Editing a minibinder against TolC from Leptospira ryugenii

The target was the outer membrane protein TolC from Leptospira ryugenii, possibly just one domain of it.

Target sequence: MKIDEALQIMQSSLDSLKESEVIKVSIKVTPELVLLGKGSPFDSLGFVTLMTEMEDRMSRLTGQDIFFNIMEVSNFNIDNPFLSAQAFGEYMISLV

Starting design, an 89-residue minibinder: EEEEEEEEEERERFYRVLNYIEYRVERRFGDRDIDVPEEILRRRLDRVESMLAQLLSLGLIPPKYAYEILRIVLRDHYDRYRERVYRSR

Folding the sequences together gives this model.
């Protein structure tokens, strides 16, 4: 899996959430997009829905039963949680 | 009134997420006359539970809201599943 493929999974997941009105605005995935933490456009339920949608998509794509553990993302700080799309995409690559 | 309004908004937000999850499971089977496989729906709910637990452990969601969300998701789906099983006997 390449970083572009990981970011596309994120984009497709966000498009699905927008189509179903789980999120109210269309969001374009850039490497700098904040998924969690200061500057994130998501509330906690939006974040959960996004993560679980991406898990489902990755699991079907890979044939593996993938569950994310966001504390395993490189440089993740439990005292100041923050996830960018780039960092999470690299985490997704490491799972395959 | 403001507290009651916030609780109602949180409940509506939660049901929107539940409806999305159920929609995604149903979409895989389309309009065919086929029951949604219990294990697929259960797996989607397991994912929600796992991620909510992570946010709770990080202090990113109030324990009251996380507990209430998990209780509704698991109880309602278990109750509906058990009702179907009892009918099919």

Every structure and binding effect described here was predicted by computation, not measured.

The starting design met the target mainly through two helices. On the first, Tyr20 lay against the target's Leu17, Ser20, Val22 and Thr49 and hydrogen-bonded to Ser16 and Glu53, while the binder's Arg13 and Arg24 formed salt bridges with Asp43 and Glu53, respectively. On the second, Arg43, Arg44 and Arg47 paired with acidic target residues. Further along, the binder's Met51, Leu52, Leu55 and Leu58 covered a hydrophobic surface that included the target's Phe47, Val48, Ile70 and Phe76. Each step was made on the baseline, the best design up to that point, and compared with it.

In step 1, the variant carrying R47A and L52N behaved as a severely compromised binder in the prediction. On the binder's second helix, Arg47 had formed salt bridges with the target's Glu55 and Asp65 and rested on Phe67, while Leu52 had covered the target's Val48. The variant could not be placed on the target with confidence. Losing the charge pairs and putting a polar amide against a hydrophobic surface could both have hurt, and their effects could not be separated.

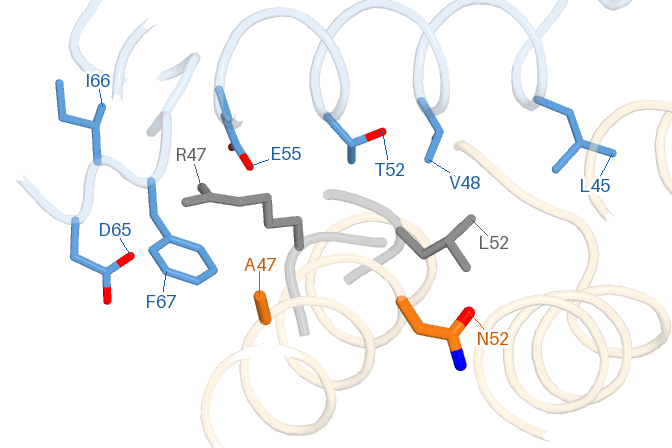
R47A and L52N laid onto the earlier design's pose near target Val48, Glu55, Asp65 and Phe67, with old side chains gray, new ones orange and target residues blue. Only one of the repeated predictions is pictured each time, with dashes for its possible hydrogen bonds; the text counts only contacts that most of the models share.

In step 2, the E10L variant was predicted to bind the target better. Glu10, on the first helix, had only grazed the target's Leu45, and the leucine made no lasting contact, so the gain had no direct explanation. Elsewhere, the binder's Val17 settled on Thr49 and its Val48 on the target's Val48 and Thr52, while Asp46 and Arg47 gave up some contacts. Removing a charge near a hydrophobic residue may have let the helices seat differently. E10L was carried into the baseline.

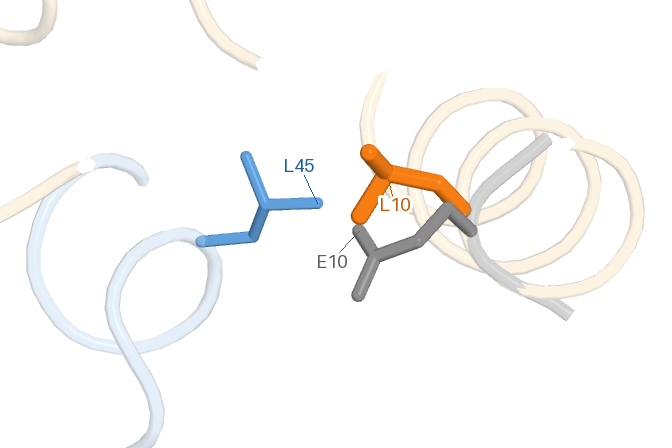
E10L beside target Leu45.

In step 3, the design edited by M51F was expected to bind just about as strongly. The binder's Met51 had lain against the target's Val48, Met51 and Ile70. Phenylalanine kept Val48 and Met51 and reached Thr52, Glu55 and Phe68, but both it and the binder's Leu58 were out of contact with Ile70. The ring seemed to trade one patch of packing for another, and it was not kept.

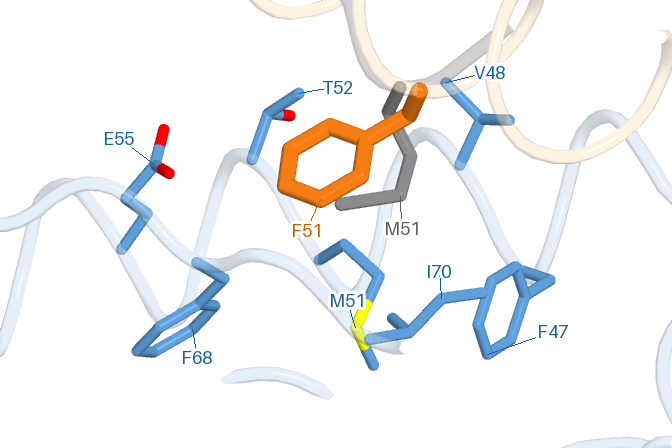
M51F among target Val48, Met51, Thr52, Glu55, Phe68 and Ile70.

Step 4 made A53G, a variant that would presumably show binding on par with the baseline. Neither residue at this second-helix position held a contact with the target. Glycine tends to weaken helices, but no cost was apparent here, and alanine stayed.

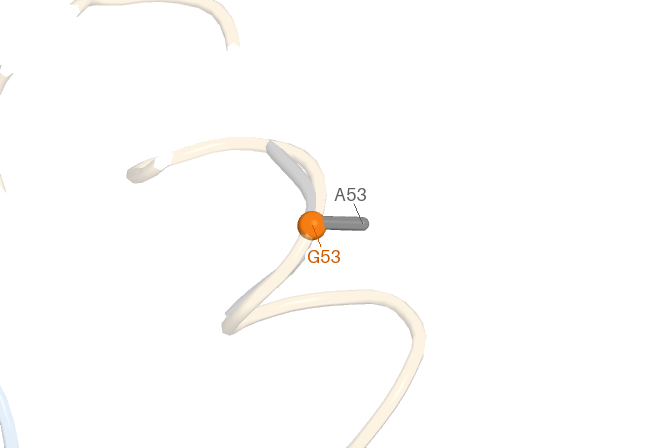
A53G, with no target residue close enough to be drawn.

In step 5, variant Y20H was modelled as a binder equivalent to the baseline. Like tyrosine, histidine lay against the target's Ser16, Leu17, Ser20 and Val22 and hydrogen-bonded to Glu53. It exchanged the bond to Ser16 for one to Ser20 and no longer reached Thr49. A smaller ring with polar atoms apparently did much the same job, and the baseline kept tyrosine.

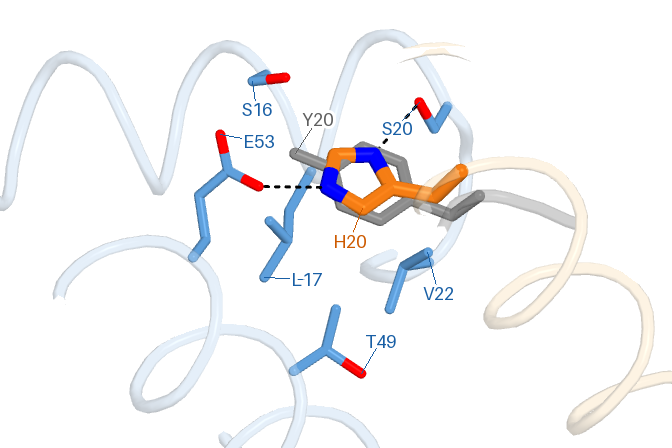
Y20H with target Ser16, Leu17, Ser20, Val22, Thr49 and Glu53.

In step 6, the variant combining Y23R and V48A was computed to bind worse. Tyr23, on the first helix, had only brushed the target's Ser20, and arginine found no steady partner. On the second helix, the binder's Val48 had fitted against the target's Val48 and Thr52, which the shorter alanine hardly reached. That lost packing looked the likelier cause, although this step alone could not show it. Both edits were dropped.

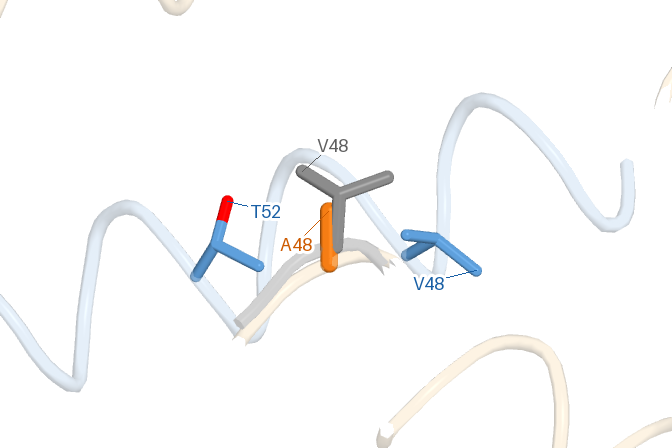
V48A facing target Val48 and Thr52.

Step 7 paired R13G with Y23R, and the edited binder was predicted to bind about as strongly as the baseline. Arg13 had made a salt bridge with the target's Asp43, hydrogen-bonded to the Val22 backbone and leaned on Leu45. Glycine retained only a faint touch on Leu45, and Arg23 skimmed Ser20 as tyrosine had. Arg13's contacts seemed to count for less than their appearance suggested. Neither edit was kept.

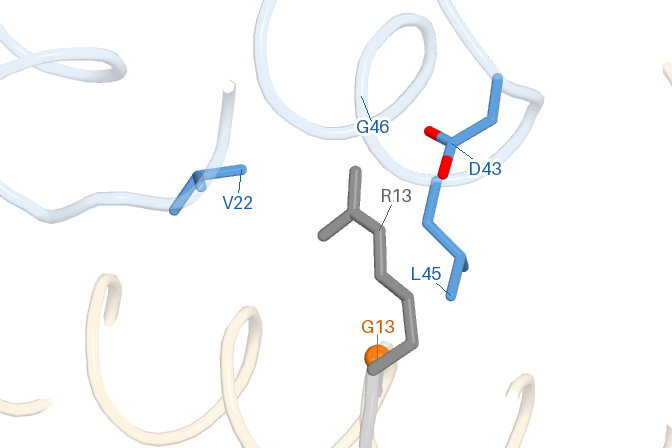
R13G near target Val22, Asp43 and Leu45.

Step 8 made R13S alone, with binding expected to match the baseline. Serine likewise gave up the links to the target's Asp43 and Val22 and scarcely met Leu45. This supported the view that Arg13 was dispensable, perhaps because water competes well for such polar contacts. The baseline was unchanged.

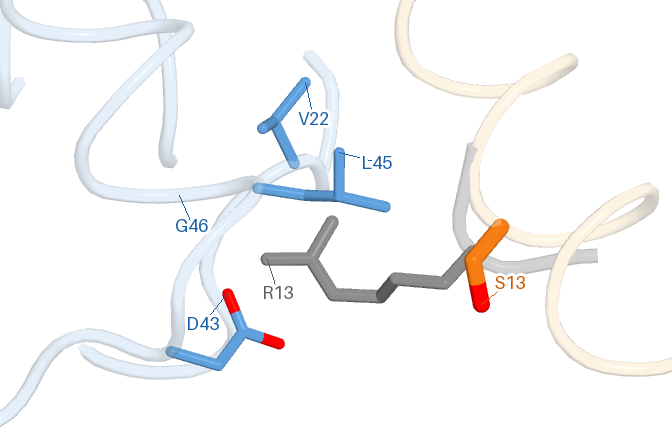
R13S near target Val22, Asp43 and Leu45.

In step 9, variant M51I behaved in the prediction as the baseline's equal. Isoleucine held on to the target's Val48 and Met51, though Ile70 lost contact with both this position and the binder's Leu58. Methionine, phenylalanine and isoleucine all covered the target's Val48 and Met51, which suggested that hydrophobic character mattered more here than exact shape. Methionine stayed.

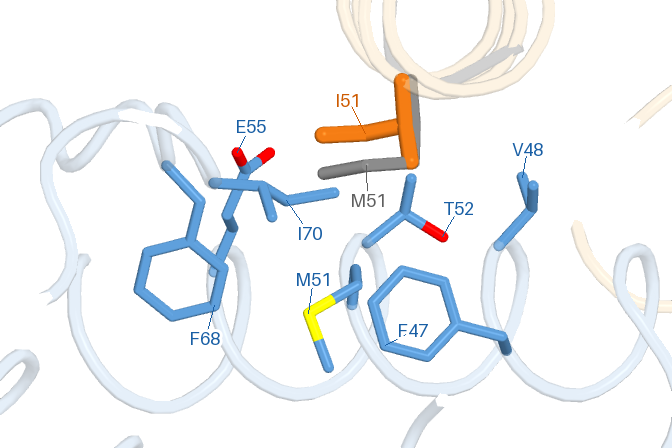
M51I among target Val48, Met51 and Ile70.

In step 10, the R44F variant was predicted to bind the target worse. From the second helix, Arg44 had formed salt bridges with the target's Glu53 and Asp56. Phenylalanine made only glancing contact with Asp56, and the binder's Val48 slipped off Thr52. An uncharged ring cannot pair with carboxylates, which probably explained the loss. The edit was discarded.

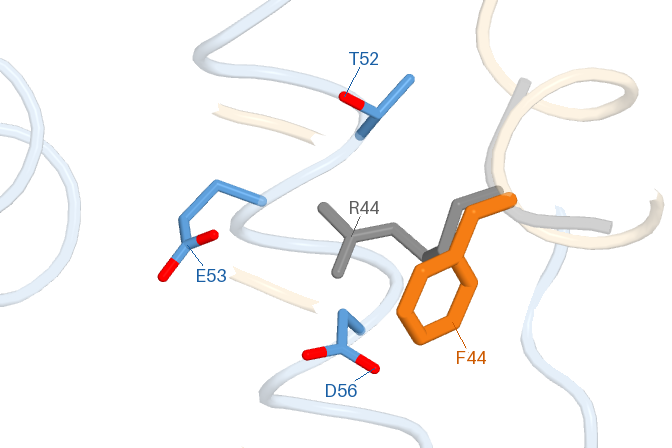
R44F facing target Thr52, Glu53 and Asp56.

In step 11, the design edited by Y20I was expected to bind less strongly. Isoleucine touched only the target's Ser20 and Val22, losing the hydrogen bonds to Ser16 and Glu53 and the packing on Leu17 and Thr49. A new bond from the binder's Arg24 to Ser16 did not make up the difference. Set beside histidine, this suggested that the site favored a ring able to hydrogen-bond over a purely hydrophobic side chain. Tyrosine stayed.

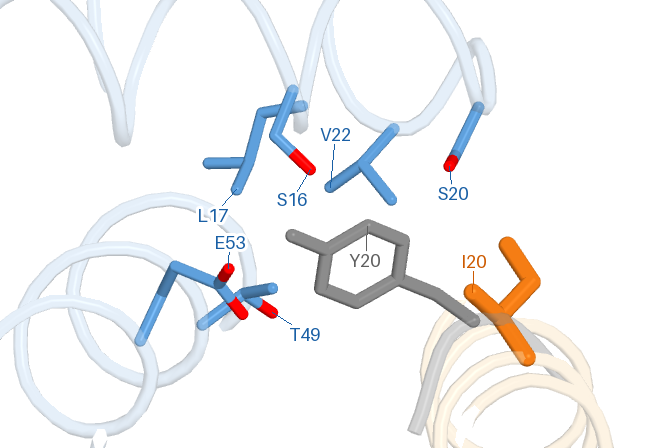
Y20I with target Ser16, Leu17, Ser20, Val22 and Glu53.

Step 12 combined Y20H and Y23R, which would presumably bind on par with the baseline. His20 again hydrogen-bonded to the target's Ser20 and Glu53, while Arg23 came only lightly against Glu19 and Ser20. Arginine thus gained no salt bridge from the nearby glutamate, and the pair was not carried forward.

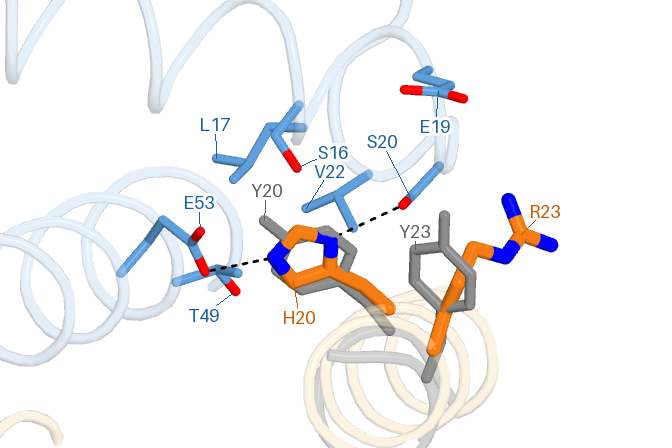
Y20H and Y23R near target Ser16, Glu19, Ser20 and Glu53.

In step 13, the variant carrying F29Y and L58M was modelled as a greatly improved binder. Phe29, on the first helix, had made no steady contact, whereas tyrosine's added hydroxyl hydrogen-bonded to the target's Arg60. On the second helix, Met58 covered the target's Ile70, Met71, Phe76 and Ile78 as leucine had, though no longer Pro81. Elsewhere, the binder's Arg47 bonded to the Phe68 backbone, its Leu60 backbone bonded to Ser44, and its Leu70 reached Leu45. The new hydroxyl, the more flexible methionine or both may have improved the fit, since neither was tested alone. Both joined E10L in the baseline.

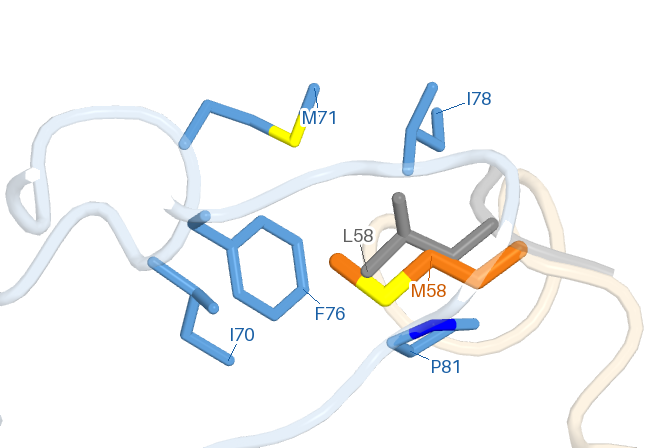
L58M against target Ile70, Met71, Phe76, Ile78 and Pro81.

In step 14, the Y23R variant was computed to bind about as well as the new baseline. Both side chains merely brushed the target's Ser20, and the binder's Arg13 and Arg47 lost their bonds to the target backbone without evident cost. Y23R was not kept, but its neutrality here pointed to V48A as the probable cause of the loss in step 6.

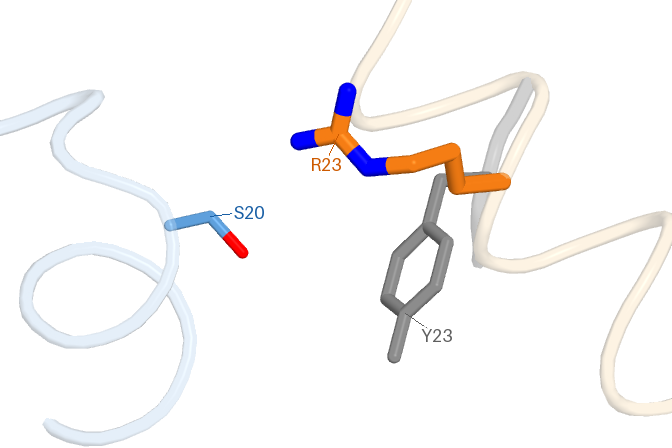
Y23R beside target Ser20.

In step 15, the binder edited by R28Y was predicted to bind less strongly. Arg28, on the first helix, had formed a salt bridge with the target's Asp56 and lain against Arg60, close to the like charges of Arg57 and Arg60. Tyrosine removed the attraction and the repulsion together but hardly touched Arg60, and the binder's Arg47 lost its bond to the Phe68 backbone. The bulky ring may have been unable to settle against this surface. Arginine stayed.

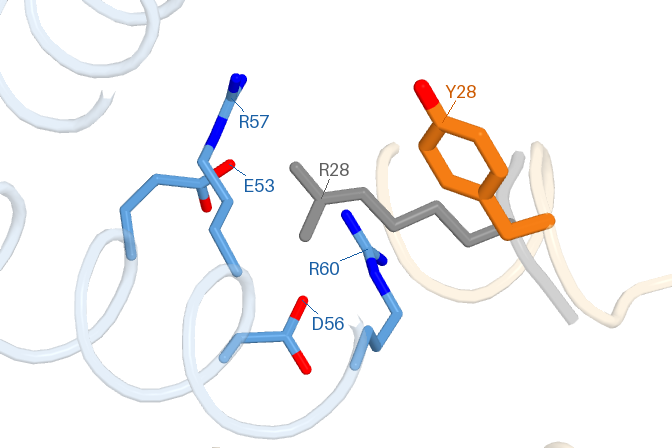
R28Y facing target Asp56, Arg57 and Arg60.

Step 16 joined R47G and Q54M, a variant expected to show far weaker binding than the baseline. Glycine lost Arg47's salt bridge with the target's Glu55, its packing on Phe67 and its bond to the Phe68 backbone, and may also have loosened the second helix. Gln54, on the same helix, had hydrogen-bonded to the target's Ile70 backbone, whereas methionine could only rest on Ile70 and Met71. The binder's Arg44, Val48 and Met51 also lost contacts with Glu53, Thr52 and Ile70, respectively. Either edit could have been responsible, and both were dropped.

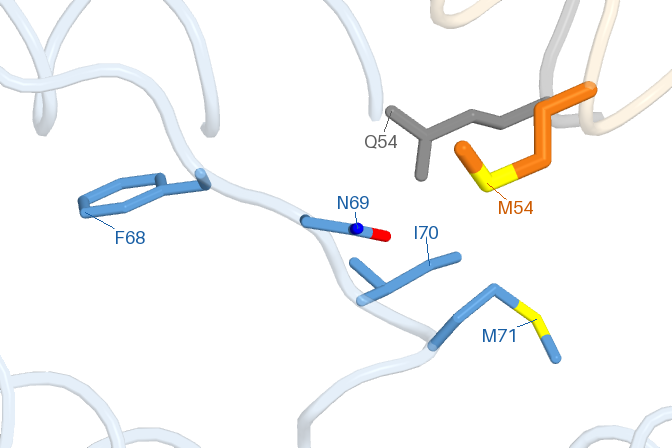
Q54M beside target Phe68, Ile70 and Met71.

In step 17, variant R28V behaved as a binder equivalent to the baseline in the prediction. Valine gave up the salt bridge with the target's Asp56 but still sat against Arg60, and the binder's Arg24 gained packing on Glu53. The missing salt bridge was therefore unlikely to explain the R28Y result by itself. Contact with Arg60, which arginine and valine kept and tyrosine largely lost, fitted the outcomes better. The baseline was unchanged.

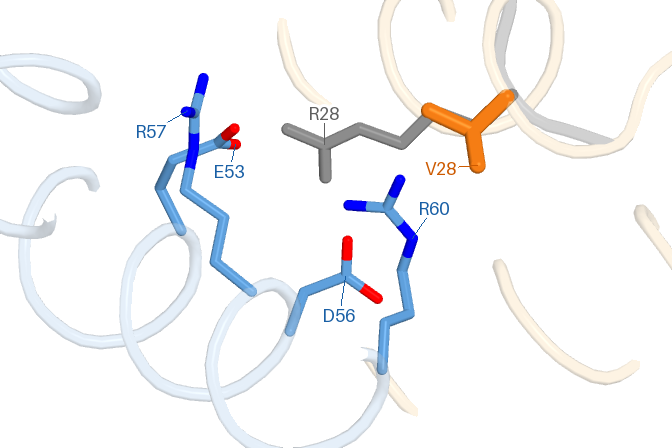
R28V facing target Asp56, Arg57 and Arg60.

In step 18, the Q54Y variant was predicted to bind the target far worse. Like methionine, tyrosine lay on the target's Ile70 and Met71 without the hydrogen bond to the Ile70 backbone. The binder's Arg44, Val48 and Met51 lost the same contacts as in step 16, this time from a single edit. Glutamine's amide probably held the second helix in register, a role that added packing could not fill. The edit was discarded.

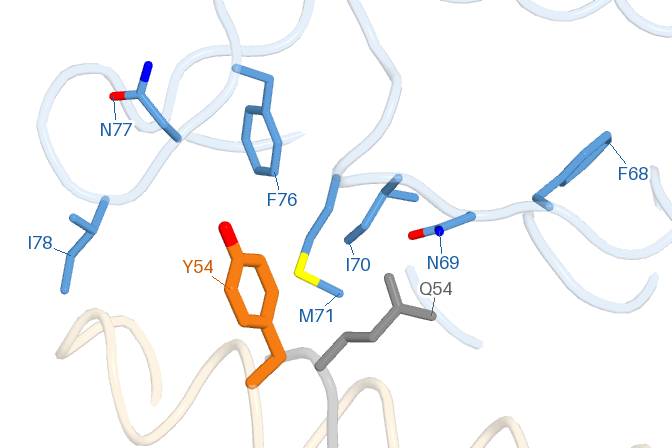
Q54Y beside target Phe68, Ile70, Met71 and Phe76.

In step 19, the design edited by R13M and Y20E was expected to bind much less strongly. Met13 kept the contact with the target's Leu45 but lost the polar links to Asp43 and Val22. Glu20 touched only Ser20, giving up tyrosine's hydrogen bonds and most of its packing while bringing a negative charge toward the target's Glu53. Since position 13 had earlier tolerated glycine and serine, Y20E was the likelier cause, though it was not tested alone. Neither edit was kept.

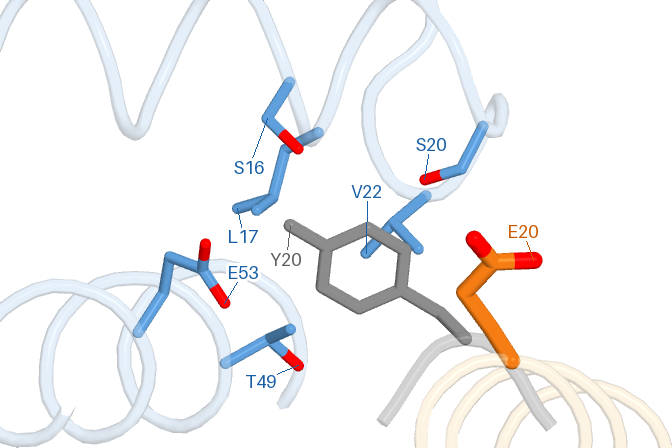
Y20E with target Ser16, Leu17, Ser20, Val22 and Glu53.

The best design overall came from step 13 and carried E10L, F29Y and L58M. It had a confidently modelled interface and was predicted to bind far better than the starting design.

Final design: EEEEEEEEELRERFYRVLNYIEYRVERRYGDRDIDVPEEILRRRLDRVESMLAQLLSMGLIPPKYAYEILRIVLRDHYDRYRERVYRSR

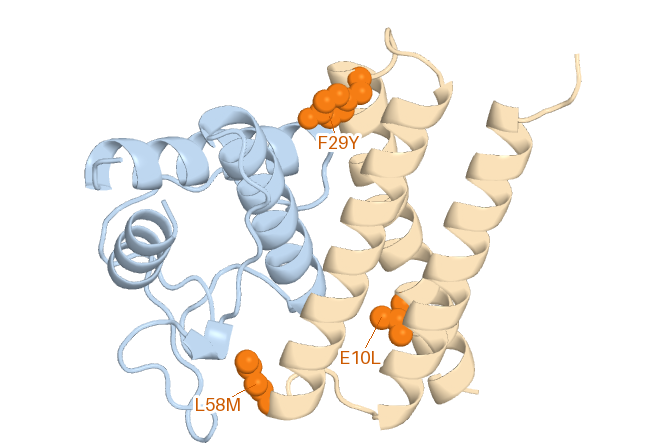
The whole final complex, with the target pale blue, the binder pale orange and the side chains that differ from the start as orange spheres.

The predictions favored a binder that combined hydrophobic cover with well-placed polar anchors. The clearest anchors were Gln54, bonded to the target's Ile70 backbone, Arg44, paired with Glu53 and Asp56, and a hydrogen-bonding ring at position 20, either tyrosine or histidine. Arg47 beside the target's Glu55 also looked worth keeping, although it was only ever changed along with another residue. The hydrophobic cover came from binder positions 48, 51, 52, 55 and 58, lying over the surface around the target's Val48 and Ile70. Position 51 accepted varied nonpolar shapes, while position 48 seemed to need more than alanine.

The predictions also favored leucine at binder position 10, and Tyr29 together with Met58. Positions 13, 23 and 53 tolerated change, and position 28 accepted valine but not tyrosine. The changes to avoid were trading the amide at 54 or the charge at 44 for hydrophobic bulk, putting an aliphatic or probably an acidic residue at 20, and most likely shortening Arg47 or making position 52 polar.